Interviewer: The target is a DUF933 domain-containing protein from Hamiltosporidium, possibly just one domain of it: MVRMGCGVLDLITYFTVGKDEVRSWKIRNKTLLPQAGGVIHTDFEKYFVAAEVFNYKDLHELGSEVEVRKKGKCYTKGKMYVVEDGDIIHFKFNAPKGGGGGKK

The starting binder is a nanobody, numbered sequentially rather than by an antibody scheme: EVQLAESGGGLVEPGGSLRLSCAASGRTFSRLDMGWGRQAPGKQRELVATIETGGSTNYVDSVKGRFTISRDNAKNTVYLQMNSLKPEDTAVYYCNAERDIPFGIGLISWGQGTQVTVSS

The two are predicted to dock like this:
């Protein structure tokens, strides 16, 4: 069989890292950043602004996010970036608009 | 919720300078990462500069060395000093505030914007 079953086993993992927590997310290979954000919340795909991205291999090698940034291994990526397995992503989304222009 | 009001935009000749100010109102300014973005005609809004609560700054390459972001937590104000302005810097400039939520996700709120036009 030349290919694995369509949509089965073609998943990769990216991570989001907070102050005291790490979360993993499964997405299909070849997923763009906004679509990857949509896995976290369905509205995030349309609210995507940008993301800071580094890979867990660099984090492991360099020991901390601070060192990763000092060595230039943390990149700001836009909507056309294809997420790679092991990416650690700090998404920046537009906040949902609450009251609008303050008219009322 | 935070409200953001930008000022200081205007028309300037190439090579000139402008200083943008952003006044923030709300109870959480000192806990927010602040920044500036811009949207040129026909283009998507892009982040330009950020300043973290601890004072660390970041800039896109196109403005490094020309723009300086700073904050004054006592005045709830963030500034963007723009030097050596170029026509390509023409855009509406928006102040932003980033609130972190669980898992290191940033939610960005934007101000209403101030127009910067660089032309002769």

Where do they meet?

Designer: Mainly along the binder's CDR3 loop. Its G106 and I108 form backbone hydrogen bonds with target F91, F93 and A95. Binder I105 rests against target I40, F44 and F93, while binder E98 makes a salt bridge with target K92. Framework residues add contacts nearby. All structures and binding effects here are computed, and none has been checked by experiment.

Interviewer: We compare each variant with the incumbent, the best design so far. What do D100F, F103L and G106P do?

Designer: They are expected to reduce affinity sharply, and no reliable pose emerges. Binder D100 has no steady contact, F103 lies against target E21 and R23, and G106 pairs with the target's strand. Proline lacks the backbone NH for that pairing, making it a plausible culprit.

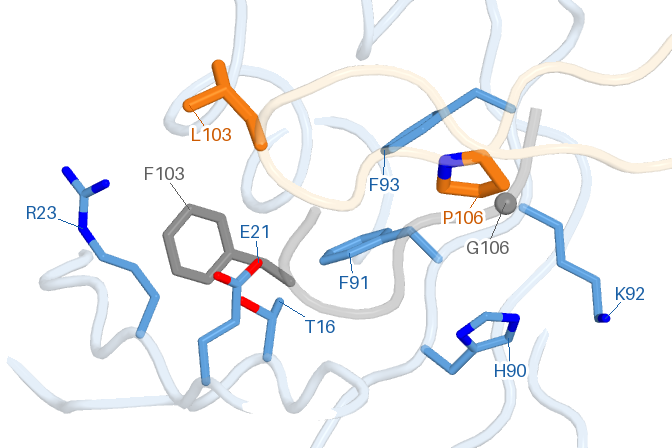
F103L and G106P overlaid on the earlier pose near target E21, R23, F91 and F93, with old side chains gray, new ones orange and target residues blue. Each close-up shows one of several predicted models, with close polar atoms joined by dashes; only those that persist from model to model count as bonds in the text.

Interviewer: What about L32Y, S56L and I108L?

Designer: These are expected to enhance affinity, so this variant becomes the incumbent. In CDR2, leucine 56 reaches target R69, which serine did not. Binder E52 gains a salt bridge to that arginine, and binder T50 a hydrogen bond to target E52. Binder L108 keeps isoleucine's contacts, including target V49 and K92, while CDR1 position 32 still has no steady partner. The broader CDR2 contact may help, but no mutation is isolated.

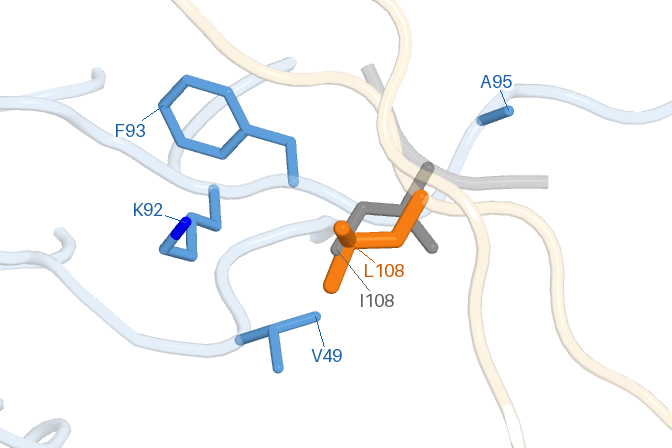
I108L beside target V49, K92, F93 and A95.

Interviewer: And I105Y with G106Q?

Designer: The pair is expected to reduce affinity greatly. Tyrosine retains the contacts with target I40, F44 and F93 and adds F91; glutamine keeps the backbone pairing and adds a hydrogen bond to target K92. Yet binder T50 and L56 lose their partners, so the extra bulk may shift how the nanobody sits.

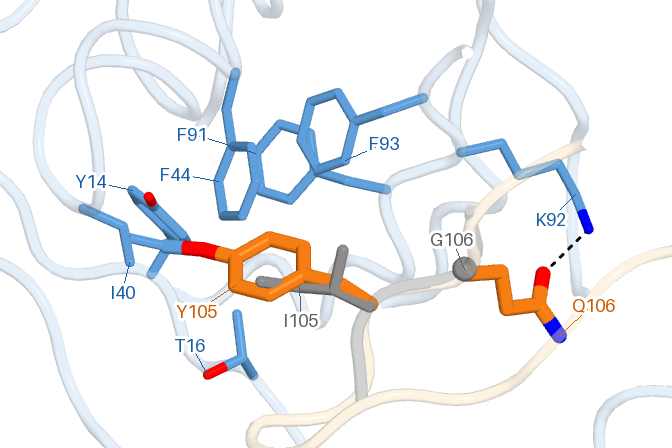
I105Y and G106Q among target I40, F44, F91, K92 and F93.

Interviewer: How do L56F, L107Q and L108E fare?

Designer: They are expected to reduce affinity substantially, leaving the pose uncertain. The original leucines touch target R69, A95, and V49 with K92, respectively. Glutamate at 108 might seem suited to the lysine, but it would probably put charge against the nonpolar valine.

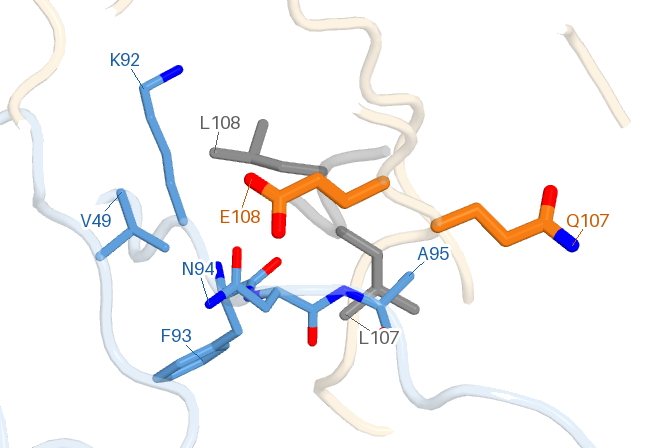
L107Q and L108E overlaid on the earlier pose near target V49, K92 and A95.

Interviewer: Take E98Q, F103N and G104I.

Designer: That combination is expected to reduce affinity steeply, and the model cannot place it confidently. Glutamine gives up the charge that pairs with target K92, and asparagine removes a ring lying against target E21, R23 and W25. Binder G104, whose backbone bonds to target H90, also acquires a branched side chain. Any of these could matter.

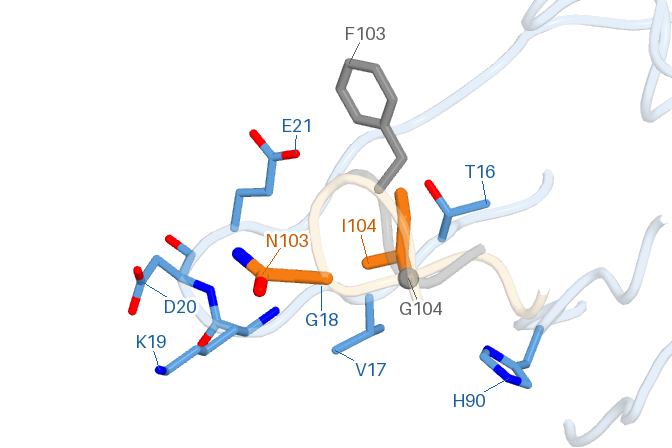
F103N and G104I overlaid on the earlier pose near target T16, E21 and H90.

Interviewer: What happens with D100L and F103L?

Designer: Together they are expected to enhance affinity, and both carry forward. Leucine 103 still lies against target E21, R23 and W25, although the backbone bonds to target T16 and E21 disappear. Position 100 loses a faint contact with target H90, and binder L56 loosens from target R69. The contacts don't explain the gain, but F103L evidently need not spoil a design.

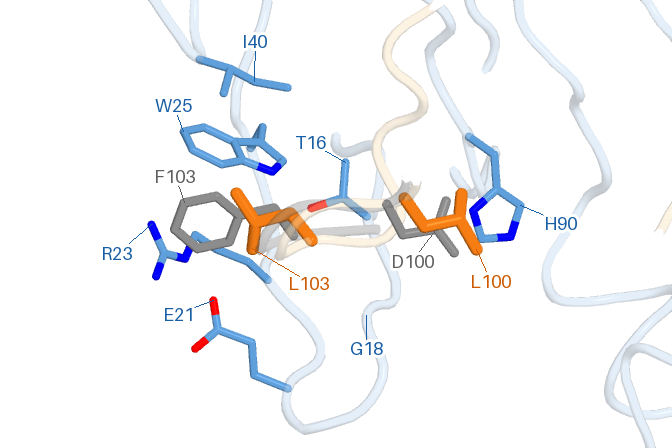
F103L and D100L with target E21, R23, W25 and H90.

Interviewer: Suppose we add N58Y and G106D.

Designer: They are expected to reduce affinity markedly, with no dependable pose. Tyrosine replaces the CDR2 asparagine that hydrogen-bonds to target T76. Aspartate brings charge to the backbone pairing with target F91 and F93, where even a modest side chain may fit poorly.

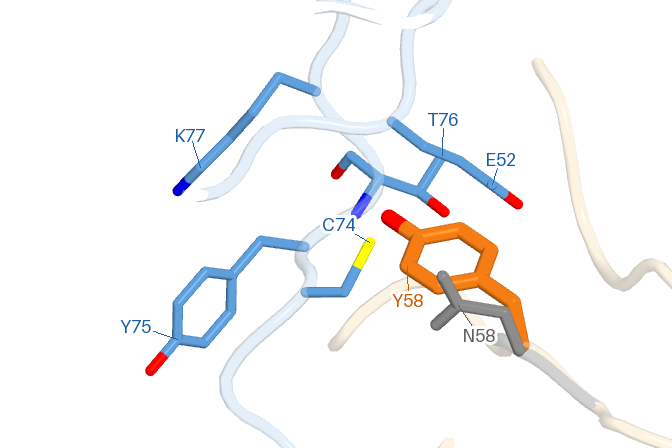
N58Y overlaid on the earlier pose near target E52, C74 and T76.

Interviewer: And L56Q with L108Y?

Designer: This variant is expected to reduce affinity severely, and its placement is unresolved. Binder L56 only grazes target R69 in the incumbent, whereas L108 combines backbone bonds with packing against target V49 and K92. An oversized ring at 108 therefore seems the likelier problem.

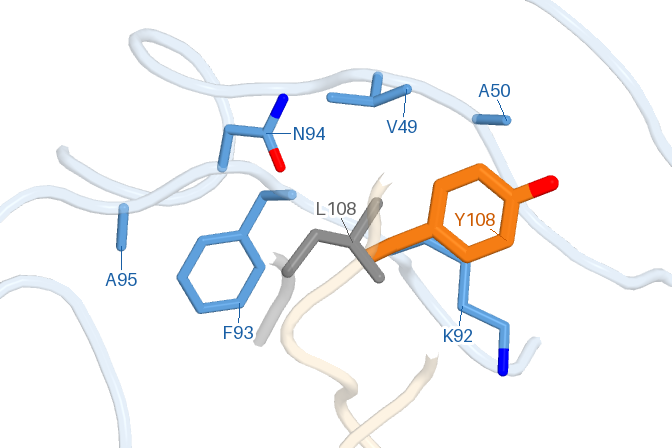
L108Y near target V49, K92, F93 and A95.

Interviewer: What do L103R and G104S bring?

Designer: They are expected to reduce affinity by a wide margin, without a convincing pose. Arginine could attract target E21, but would also approach the positive R23 and replace leucine's nonpolar contact with W25. Serine may disturb the backbone shape that lets glycine 104 bond to target H90.

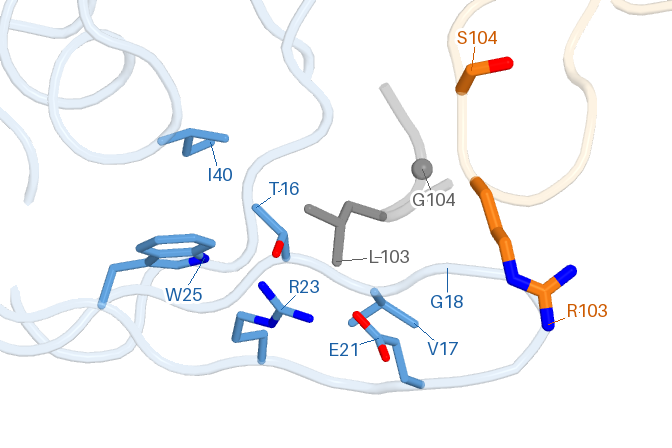
L103R and G104S overlaid on the earlier pose near target E21, R23 and W25.

Interviewer: How about N58R and G104Y?

Designer: These are expected to reduce affinity heavily; no arrangement is predicted with confidence. Arginine replaces the small hydrogen-bonding partner of target T76. Tyrosine needs far more room than glycine near target H90, and crowding there could dislodge CDR3.

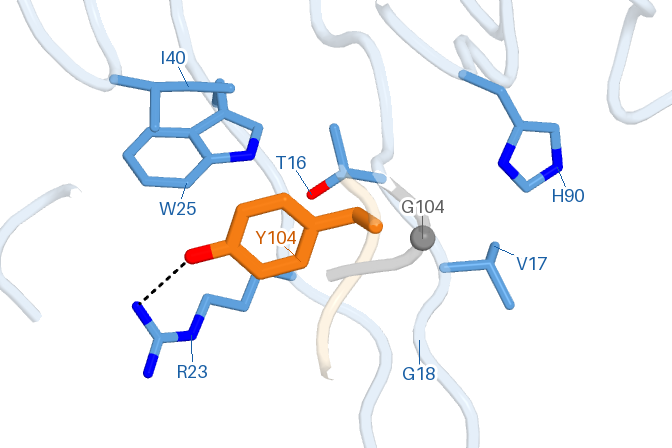
G104Y near target T16, V17, G18 and H90.

Interviewer: What follows from E98Y and G104V?

Designer: The pair is expected to reduce affinity drastically, again leaving no trustworthy pose. Tyrosine cannot form the salt bridge to target K92, and valine restricts a backbone that glycine leaves flexible. Position 104 looks sensitive, though it has never changed alone.

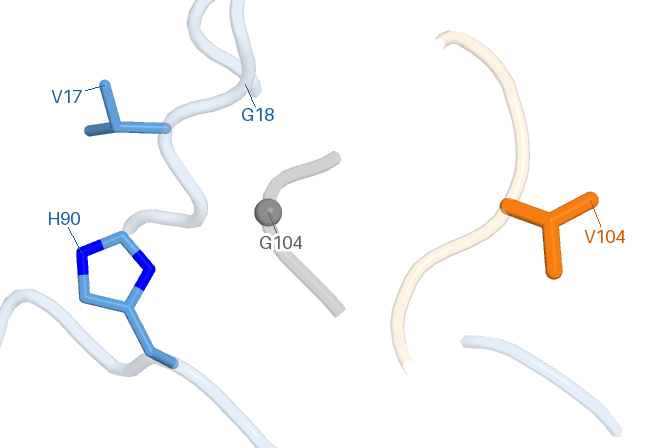
G104V overlaid on the earlier pose near target V17, G18 and H90.

Interviewer: Consider N58V with E98Q.

Designer: They are expected to reduce affinity, though less severely. Glutamine still touches target K92, but a hydrogen bond replaces the salt bridge. Valine merely brushes target T76, losing asparagine's hydrogen bond, and binder V60 lets go of that threonine too. Both sites appear to trade down.

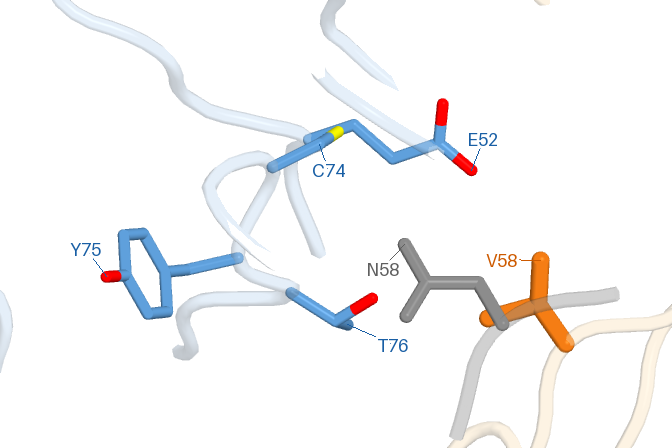
N58V beside target E52, C74, Y75 and T76.

Interviewer: What about the binder's E52D and L108D?

Designer: Those are expected to reduce affinity considerably, and the pose becomes unreliable. Binder E52 bridges to target R69 despite lying near the target's own E52, and a shorter acid may not reach. Aspartate at 108 again puts charge where leucine covers target V49.

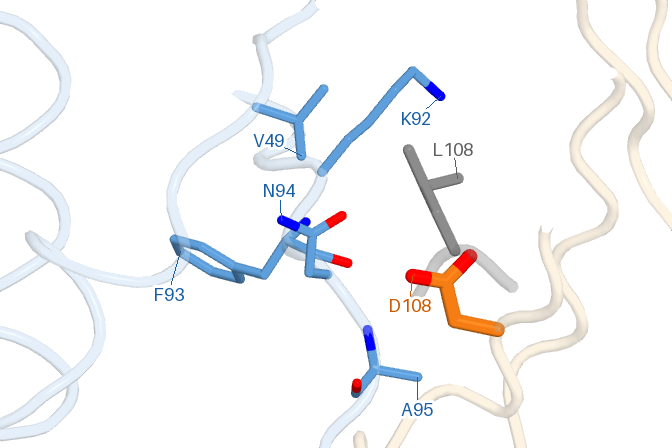
L108D overlaid on the earlier pose near target V49, K92 and A95.

Interviewer: And L103E, G106S and L107R?

Designer: The three are expected to reduce affinity strongly. Glutamate abandons target E21, R23 and W25, only skimming T16. Serine keeps the backbone pairing and adds a hydrogen bond to target H90, while arginine contacts target F93 instead of A95. Binder L108 loses its backbone bond to A95. The additions apparently cannot offset these losses.

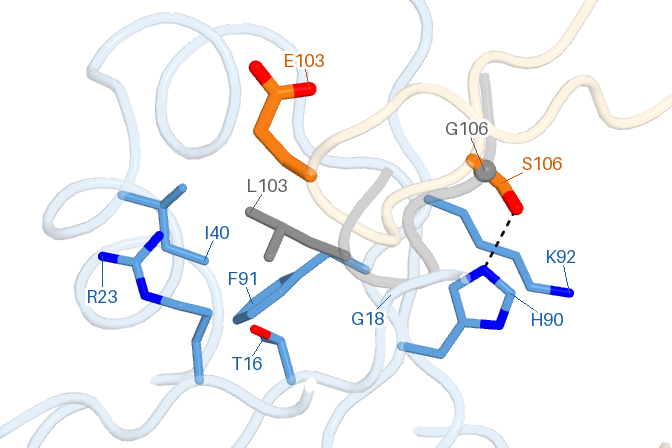
G106S and L103E near target T16, R23, H90, F91 and K92.

Interviewer: What if N58V accompanies the reversions L103F and L108I?

Designer: That is expected to reduce affinity. Valine again gives up the hydrogen bond to target T76. Phenylalanine touches target R23, W25 and I40 and regains a backbone bond to E21, while isoleucine matches leucine's contacts. Since valine appears here too, the result cannot establish that leucine is preferable at either reverted position.

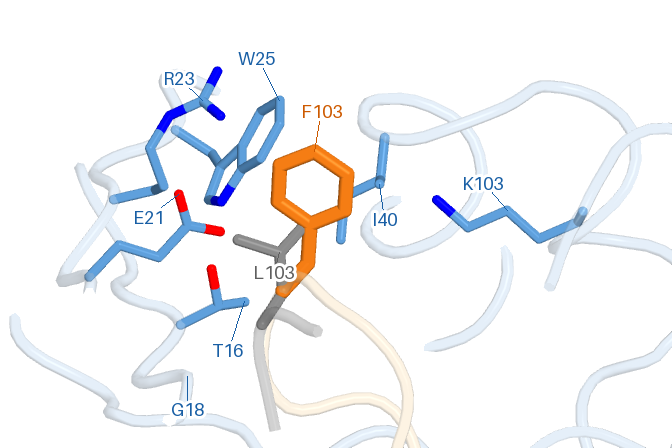
L103F among target E21, R23, W25 and I40.

Interviewer: How do D33N and N58L compare?

Designer: They are expected to enhance affinity, giving a new incumbent. Leucine 58 exchanges the hydrogen bond for packing against target E52, C74 and T76. It seems long enough to cover a patch that valine scarcely reaches. CDR1 position 33 has no steady contact either way, but removing its charge could contribute.

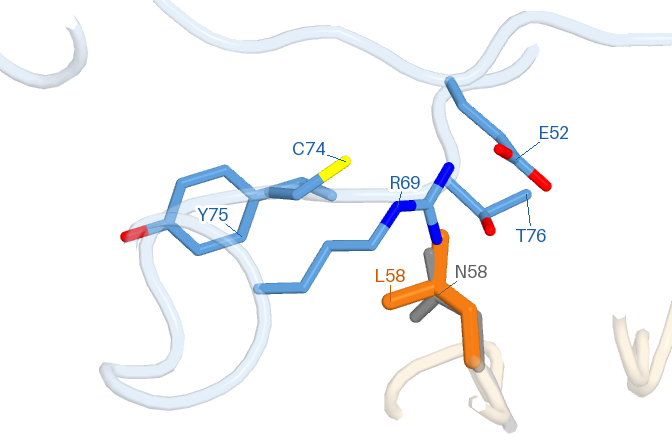
N58L beside target E52, C74 and T76.

Interviewer: What about L56R, L58I and G104A?

Designer: This set is expected to reduce affinity. Arginine stays against target R69, bringing positive charges together. Isoleucine loses target C74 and only grazes E52, R69 and T76, suggesting that branching near the backbone suits 58 poorly. Alanine gains contact with target T16 and V17 and the pose holds, so 104 may accommodate a methyl group.

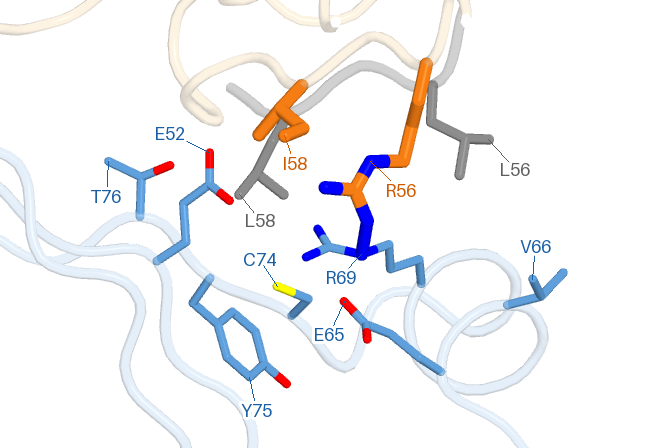
L58I and L56R near target E52, R69, C74 and T76.

Interviewer: And E98D with G106W?

Designer: They are expected to reduce affinity dramatically. Aspartate keeps the salt bridge to target K92 but loses the incumbent's hydrogen bond to H90. Tryptophan preserves the backbone pairing and presses against target H90, F91 and K92. However, binder L103 leaves target R23 and binder T50 loses target E52, perhaps because the ring displaces the surrounding interface.

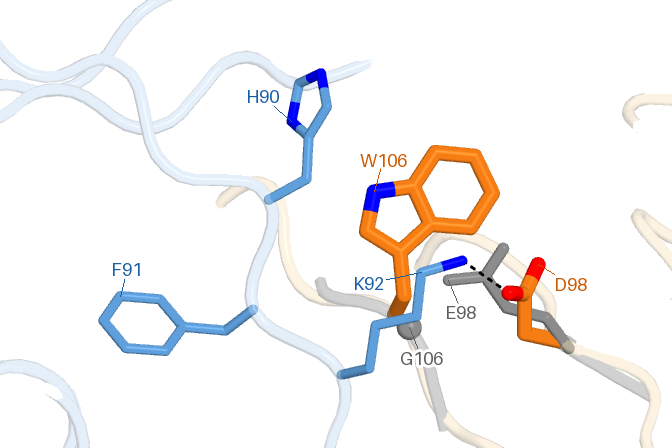
G106W and E98D beside target H90, F91 and K92.

Interviewer: What do L107V and L108A do?

Designer: The pair is expected to reduce affinity greatly. Valine still touches target A95, and alanine keeps the backbone bonds to F93 and A95, but the packing against target V49 and K92 disappears. Backbone pairing alone seems insufficient at 108.

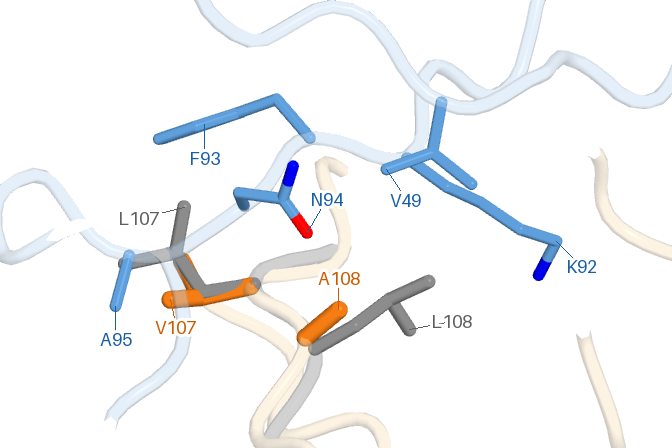
L107V and L108A near target V49, K92, F93 and A95.

Interviewer: Which design comes out best overall?

Designer: The one carrying L32Y, D33N, S56L, N58L, D100L, F103L and I108L. It is expected to bind far more tightly than the starting nanobody, and its interface is modeled with confidence: EVQLAESGGGLVEPGGSLRLSCAASGRTFSRYNMGWGRQAPGKQRELVATIETGGLTLYVDSVKGRFTISRDNAKNTVYLQMNSLKPEDTAVYYCNAERLIPLGIGLLSWGQGTQVTVSS

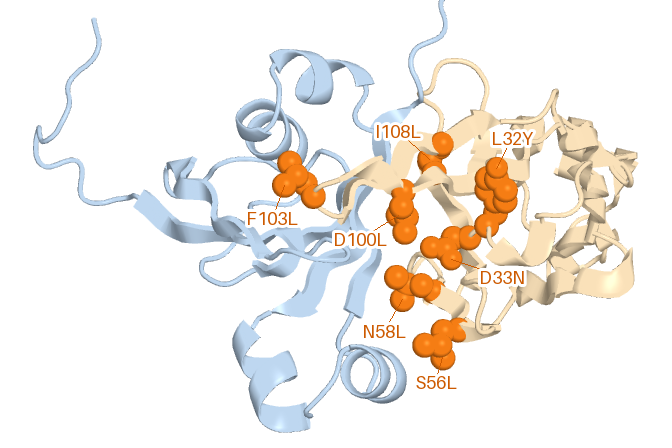
The final complex, with the target pale blue, the binder pale orange and side chains that differ from the start as orange spheres.

Interviewer: So what does this target want from a binder?

Designer: The predictions favor CDR3 backbone pairing with target F91, F93 and A95, with glycine at binder 106 and preferably at 104. Around that, they favor medium-sized nonpolar side chains: binder L103 against target R23 and W25, I105 against I40, F44 and F93, L107 against A95, and L108 against V49 and K92. Binder E98 supplies the charge opposite target K92.

In CDR2, they favor leucine at 58 over target C74 and T76, with binder L56 and E52 beside target R69 and binder T50 bonding to target E52. Framework L47 and W110 remain against target V49, though neither is varied.

They disfavor any replacement tried at 106, bulk at 104, charge at 103 or 108, and a tiny or aromatic side chain at 108. Because mutations always come in groups, these preferences are inferences, and extra contacts alone do not guarantee better predicted affinity.